# Fitting a helical minibinder to a glutaredoxin

The starting design is a 92-residue minibinder that rests its first two helices against a glutaredoxin from Eubacteriales.

Target sequence: MSKNVLIYTFETCPYCIRAKRLLSRNNIEFQEVDITNDEDKLNDLEKKTGVGTVPQIFVDGNFIGGCDDLYELYRNKEFPKVFGE

Starting design: PSEDEEIMEEQIKLVRRKKRALRRAMGSDMPPREIRRRLRMLIRRLETDIKFIRRVFPNDPEVRDRLLRKIEKILREVRELLEEIERRIRSQ

On binder helix 1, Glu3, Asp4, Glu6 and Glu10 meet a basic patch made of target Arg18, Arg21 and Arg25, while Gln11 reaches the loop around target Thr12. Helix 2 lays Arg45 against that loop and Phe52 against target Pro14 and Tyr15.

All structures and binding effects here are computed, not measured. Each step makes replacements in the baseline, the best design so far. Residues belong to the binder unless marked as the target's.

## Around the target's Thr12 loop

Step 1. Is it true that L14I would leave binding unaffected?

Prediction: No, binding would drop. Leu14, on helix 1, only grazes target Glu11, Thr12 and Ile17, yet the isoleucine variant cannot be placed reliably on the target. Such light contacts do not explain the loss. The starting design remains the baseline.

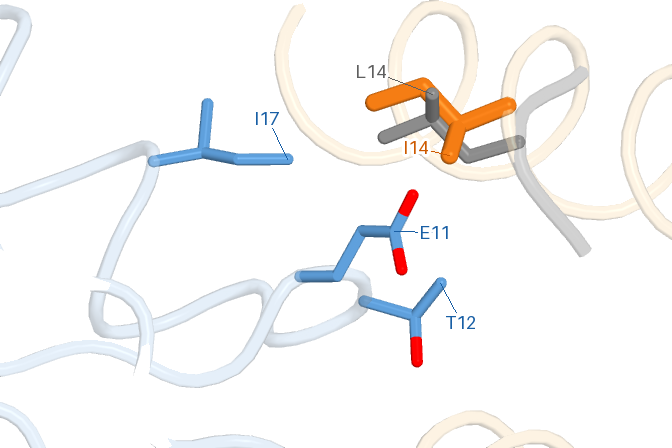
L14I beside target Glu11, Thr12 and Ile17, with the old side chain gray, the new one orange and target residues blue. Each close-up shows one of several predicted models, with close polar atoms joined by dashes; a bond that most other predictions lack is treated as absent in the text.

Step 2. Would the L42F variant be a stronger or a weaker candidate?

Prediction: Much stronger, it seems. Leu42, on helix 2, has no lasting target contact, and phenylalanine just brushes target Thr12. Elsewhere, Phe52 gains packing against target Arg18, so the larger side chain may help indirectly by adjusting how the helix sits. L42F joins the baseline.

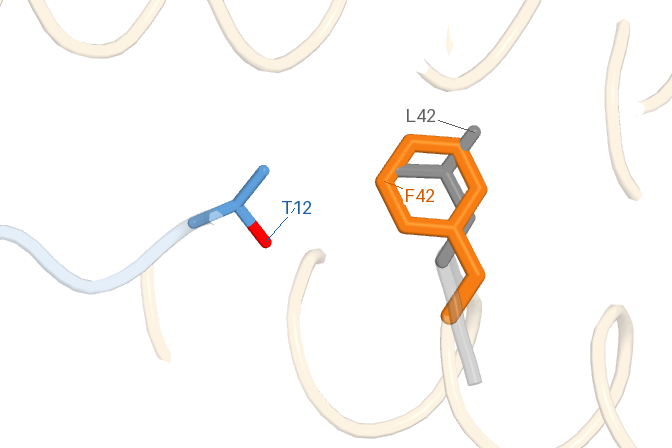
L42F near target Thr12.

Step 3. Does R37K/R45W/D49Q/R90A compromise binding relative to the baseline?

Prediction: No, it's an improvement. On helix 2, Arg45 lies against target Phe10, whereas tryptophan covers target Phe10, Thr12 and Thr36. Asp49 only skims target Pro14; glutamine packs there and hydrogen-bonds to the backbone of target Thr12. Lys37 gives up arginine's salt bridge to target Glu39, and position 90, on helix 3, stays out of contact.

The broad ring and the amide, a hydrogen-bond donor that aspartate lacks, plausibly suit this loop, though neither is tested alone. All four replacements carry forward.

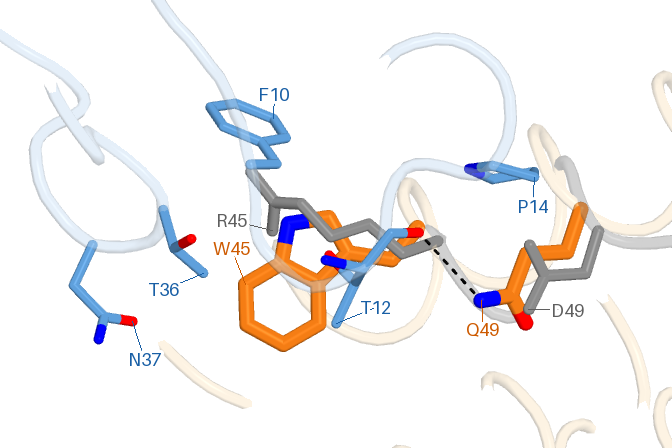
R45W and D49Q with target Phe10, Thr12, Pro14, Thr36 and Asn37.

## Along the target's Pro14 and Tyr15 helix

Step 4. Should E3R/Q11L/F52V/R55K be avoided?

Prediction: Yes, binding drops sharply, and no dependable bound arrangement emerges. In the baseline, Glu3 pairs with target Arg21 and Arg25, Gln11 bonds to the target backbone, Phe52 covers target Pro14, Tyr15 and Arg18, and Arg55 pairs with target Asp68. Reversing a charge or removing an amide or ring could each hurt. The baseline stands.

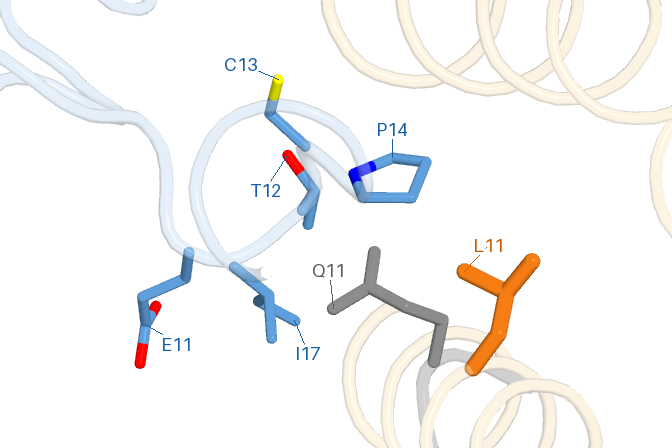
Q11L, overlaid on the baseline pose, with target Glu11, Thr12, Cys13, Pro14 and Ile17.

Step 5. How does E3A/L14M/R44K/F52Y affect recognition of the target?

Prediction: Recognition suffers badly, and the binder's placement becomes uncertain. Alanine cannot make Glu3's salt bridges, methionine alters Leu14 where it meets target Glu11 and Thr12, and tyrosine adds a hydroxyl to the packed Phe52 ring. Arg44 has no steady contact to lose. The effects cannot be separated, and none of these replacements is kept.

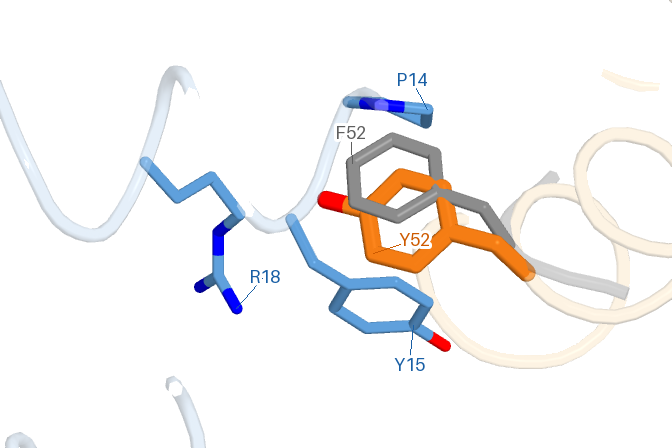
F52Y, overlaid on the baseline pose, with target Pro14, Tyr15 and Arg18.

Step 6. Is it true that M41V/K51D would leave binding unchanged?

Prediction: No, binding would rise. On helix 2, Lys51 hardly reaches target Tyr15, but aspartate hydrogen-bonds to it, and Arg55 now bonds to and packs against the same tyrosine. Valine drops Met41's faint contact with target Thr36. A carboxylate is a good partner for a tyrosine hydroxyl, which may contribute to the pair's gain. Both enter the baseline.

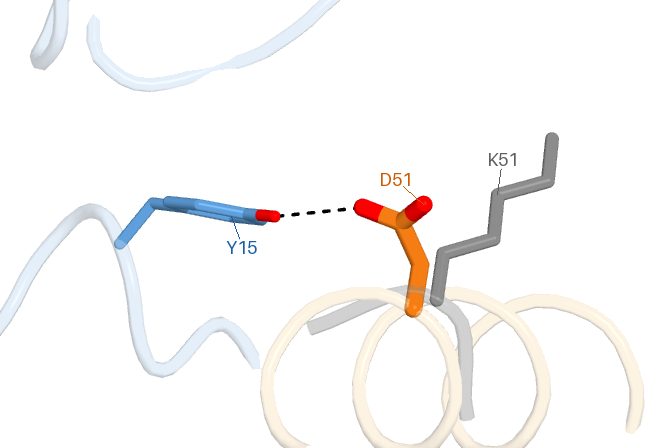
K51D beside target Tyr15.

Step 7. Would E47K/V56A make a stronger or a weaker candidate?

Prediction: Stronger, it seems. Both sites are on helix 2. Position 47 makes no steady contact before or after, position 56 still just grazes target Arg18, and Arg55 loses its packing against target Tyr15. The contacts leave this gain unexplained. Both replacements are kept.

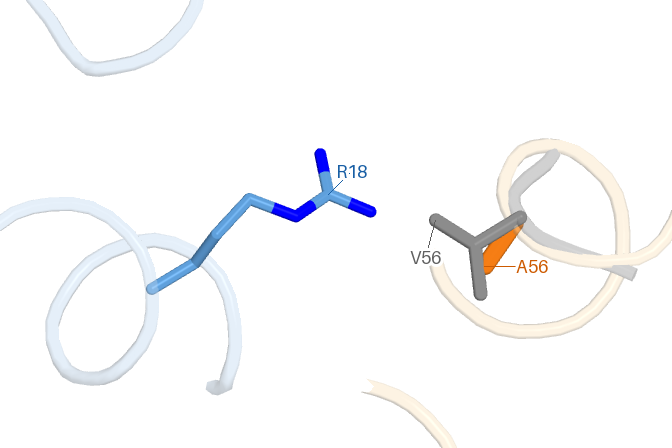
V56A near target Arg18.

Step 8. Does T48L/P58A compromise binding?

Prediction: Yes, it does. Thr48, on helix 2, rests on target Tyr15, and leucine extends that contact to target Cys13. Loop position 58 has no steady contact either way. Leucine may be too bulky, or losing proline may loosen the loop; extra contact need not mean a better fit. The baseline is unchanged.

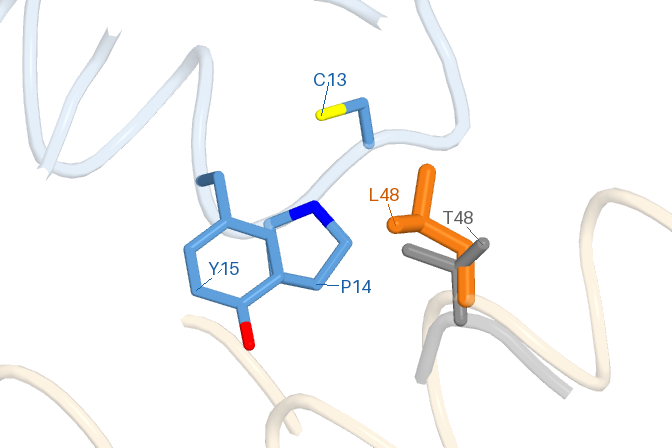
T48L with target Cys13, Pro14 and Tyr15.

## Where both binder helices meet the loop

Step 9. Should E3Q/Q11W/W45L/A56W be avoided?

Prediction: Yes, binding drops. Gln3 trades glutamate's salt bridges for a hydrogen bond and packing with target Arg25. Trp11 lies against the loop but lacks glutamine's bond to the backbone of target Glu11, and Leu45 retains only target Phe10. Trp56 gains contact with target Pro14, Tyr15 and Arg18, apparently too little to compensate. The set is discarded.

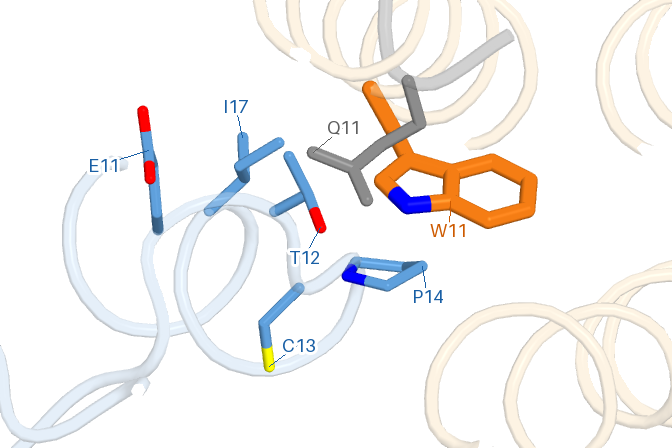
Q11W with target Glu11, Thr12, Cys13, Pro14 and Ile17.

Step 10. What does W45A/T48L do to recognition?

Prediction: Recognition suffers. Trp45 spans target Phe10, Thr12 and Thr36 and hydrogen-bonds to target Thr12, while alanine scarcely reaches the loop. Leu48 again adds target Cys13. Losing the ring is a plausible cost, though T48L may share the blame. Neither is kept.

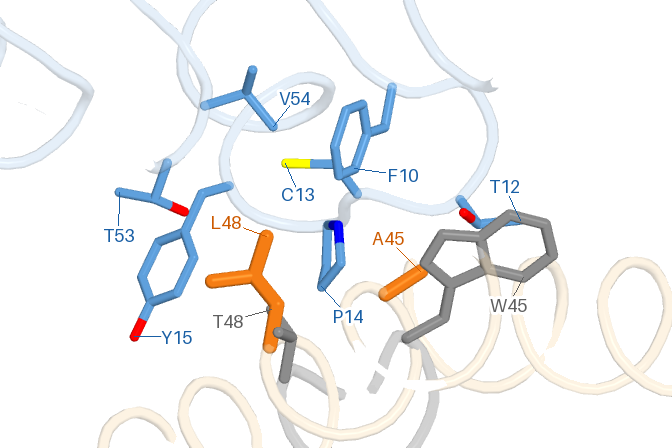
W45A and T48L with target residues including Phe10, Thr12, Cys13 and Tyr15.

Step 11. Is it true that K18R/F52S would leave binding unaffected?

Prediction: No, binding would fall steeply, with no trustworthy pose to inspect. In the baseline, Lys18 on helix 1 pairs with target Glu11 and rests on target Thr12. Arginine preserves that charge, whereas small, polar serine cannot mimic Phe52's ring, making F52S the likelier cause. The baseline holds.

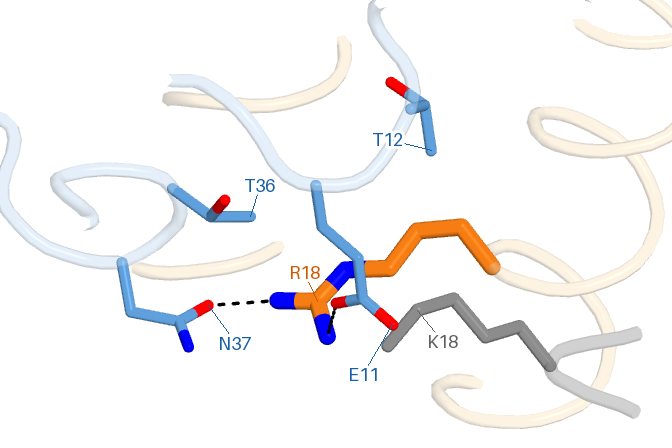
K18R, overlaid on the baseline pose, with target Glu11, Thr12, Thr36 and Asn37.

Step 12. Would V15A be a stronger or a weaker candidate?

Prediction: Much weaker, it seems. Val15 lightly touches target Thr12, and alanine loses that touch. Along helix 1, Glu3 loses its salt bridge to target Arg21, Met8 leaves target Pro14, and Gln11's backbone partner switches from target Glu11 to Thr12. Valine may therefore help seat the whole helix, and it stays.

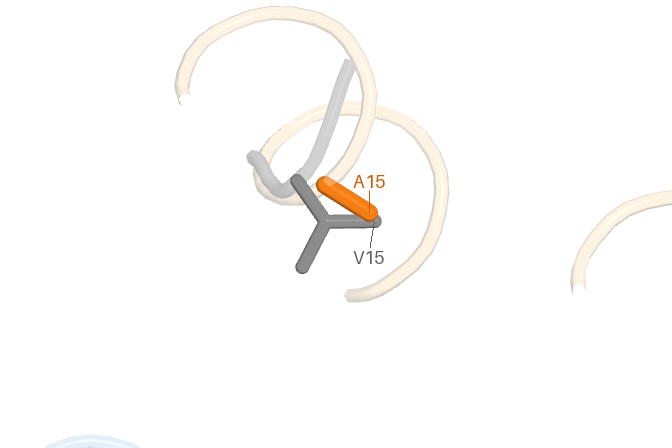
V15A, with the old binder overlaid on the new pose and no target residue close enough to draw.

Step 13. Does L14V compromise binding relative to the baseline?

Prediction: No, it roughly matches it. Leu14 packs against target Glu11 and Thr12, and the shorter valine keeps only the former. Meanwhile, Lys37 gains a salt bridge to target Glu39, perhaps offsetting the loss. With no clear gain, Leu14 remains.

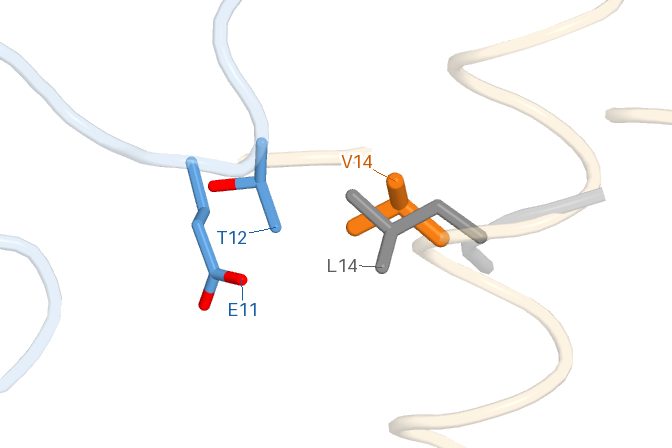
L14V beside target Glu11 and Thr12.

## Target Tyr15 and the charged edges

Step 14. Should L14Q/D51I/F52D/R55V be avoided?

Prediction: Yes, binding drops heavily, and the complex cannot be modelled with confidence. Isoleucine and valine cannot supply the hydrogen bonds from Asp51 and Arg55 to target Tyr15, or Arg55's salt bridge to target Asp68. Positions 14 and 52 turn polar where nonpolar side chains had packed. Any of these could matter, and none carries forward.

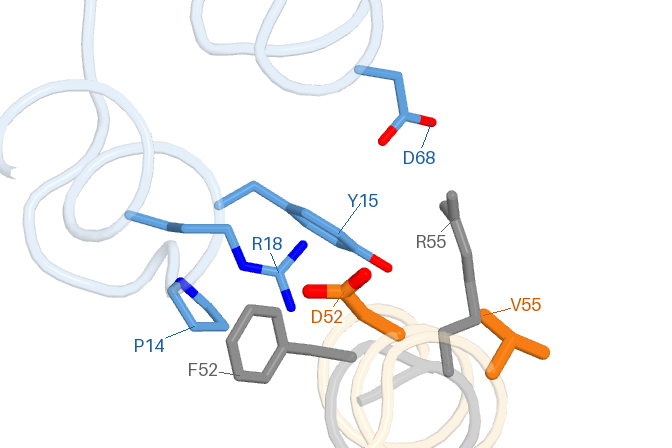
F52D and R55V, overlaid on the baseline pose, with target Pro14, Tyr15, Arg18 and Asp68.

Step 15. How does D51S/F52I change recognition of the target?

Prediction: Recognition suffers greatly, leaving the binder's position unresolved. Serine may be too short to reproduce Asp51's bond to target Tyr15. Isoleucine is hydrophobic but lacks the flat face Phe52 offers to target Pro14, Tyr15 and Arg18, so shape may count too. The baseline stays.

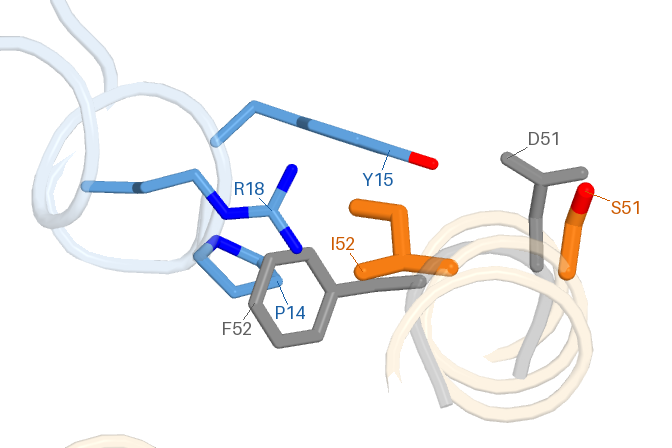
F52I and D51S, overlaid on the baseline pose, with target Pro14, Tyr15 and Arg18.

Step 16. Is it true that F52L/A56K would make no difference to binding?

Prediction: No, binding would drop a long way. Phe52's broad packing shrinks to leucine's glancing contact with target Tyr15. Position 56 goes from brushing target Arg18 to brushing target Tyr15 and Asp68. The binder shifts, bringing helix 1 onto target Tyr15 and breaking Glu3's salt bridges. The original pair may help hold the orientation, and is retained.

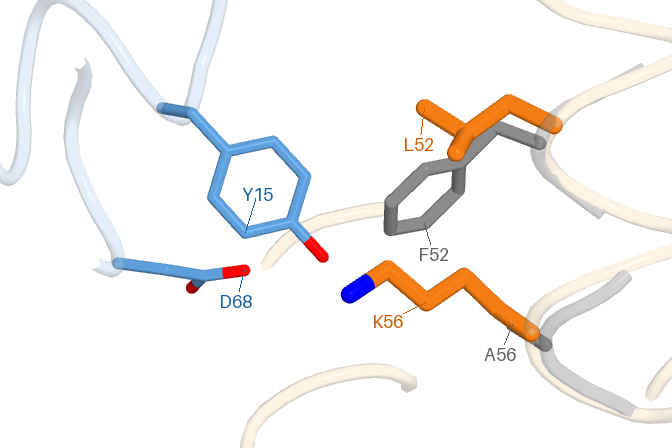
F52L and A56K with target Tyr15 and Asp68, the old binder overlaid on the new pose.

Step 17. Would E3M/E6Q/Q49E/F52R be a stronger or a weaker candidate?

Prediction: Far weaker, it seems, with no convincing placement. Positions 3 and 6 lose the charges that pair with target Arg21. Glutamate cannot donate a hydrogen bond to the backbone of target Thr12 as Gln49 can, and Arg52 would bring positive charge near target Arg18. All could contribute, and the set is dropped.

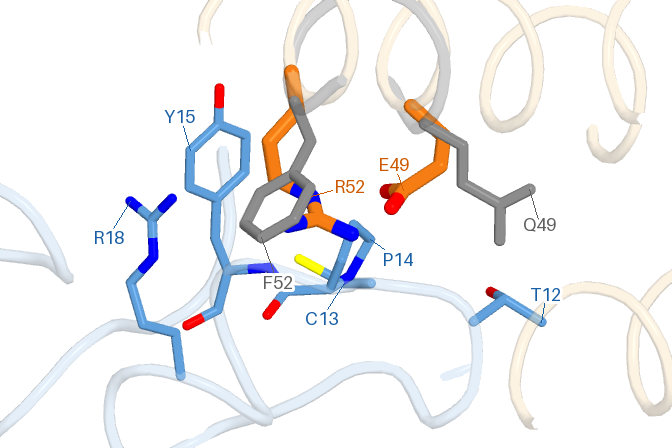
F52R and Q49E, overlaid on the baseline pose, with target Thr12, Cys13, Pro14, Tyr15 and Arg18.

Step 18. Does E3D/Q11T/K37N/R55K compromise binding?

Prediction: Yes, severely. Asp3 keeps the salt bridge to target Arg25 but not Arg21. Thr11 loses the bond to the backbone of target Glu11, Asn37 loses a faint contact with target Glu39, and Lys55 bonds to neither target Tyr15 nor Asp68. Each new side chain is shorter, suggesting that reach matters even when charge is preserved. The baseline stands.

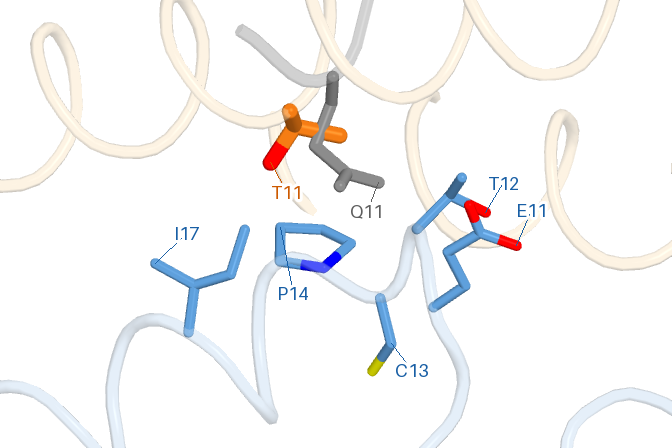
Q11T with target Glu11, Thr12, Cys13, Pro14 and Ile17.

## The interface as a whole

The best design comes from step 7. It carries R37K/M41V/L42F/R45W/E47K/D49Q/K51D/V56A/R90A and is predicted to bind far better than the start, with a confidently modelled interface.

Final design: PSEDEEIMEEQIKLVRRKKRALRRAMGSDMPPREIRKRLRVFIRWLKTQIDFIRRAFPNDPEVRDRLLRKIEKILREVRELLEEIERRIASQ

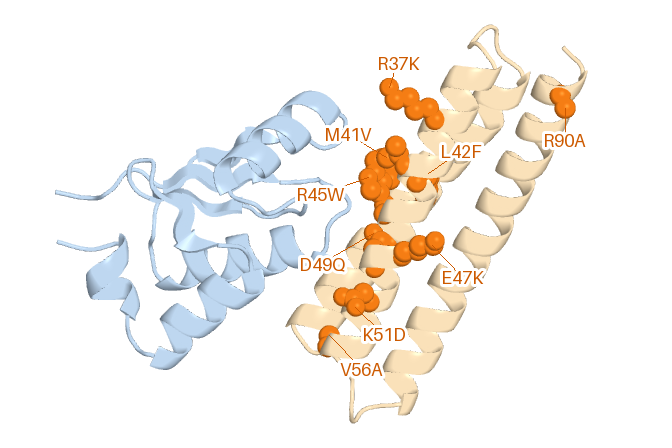
The final complex, target pale blue and binder pale orange, with side chains that differ from the start as orange spheres.

On helix 1, the predictions favor acidic residues at 3, 4 and 6 facing the target's arginines, with nonpolar Ile7 and Met8 against target Pro14. At the target loop, they favor glutamines at 11 and 49 that reach its backbone, a broad aromatic ring at 45, and a positive charge at 18 opposite target Glu11. Around target Tyr15, they favor Phe52 for packing, with Asp51 and Arg55 supplying hydrogen bonds and Arg55 also reaching target Asp68.

Light contacts count too: single replacements support Phe42 and Val15, while position 14 tolerates valine but not isoleucine.

The predictions argue against stripping charge from the acidic patch, shortening the long polar side chains, shrinking Trp45 or placing leucine at 48, although these lessons come from combined replacements. The most consistent warning concerns Phe52. It is never replaced alone, but every variant that loses it is predicted to bind far more weakly.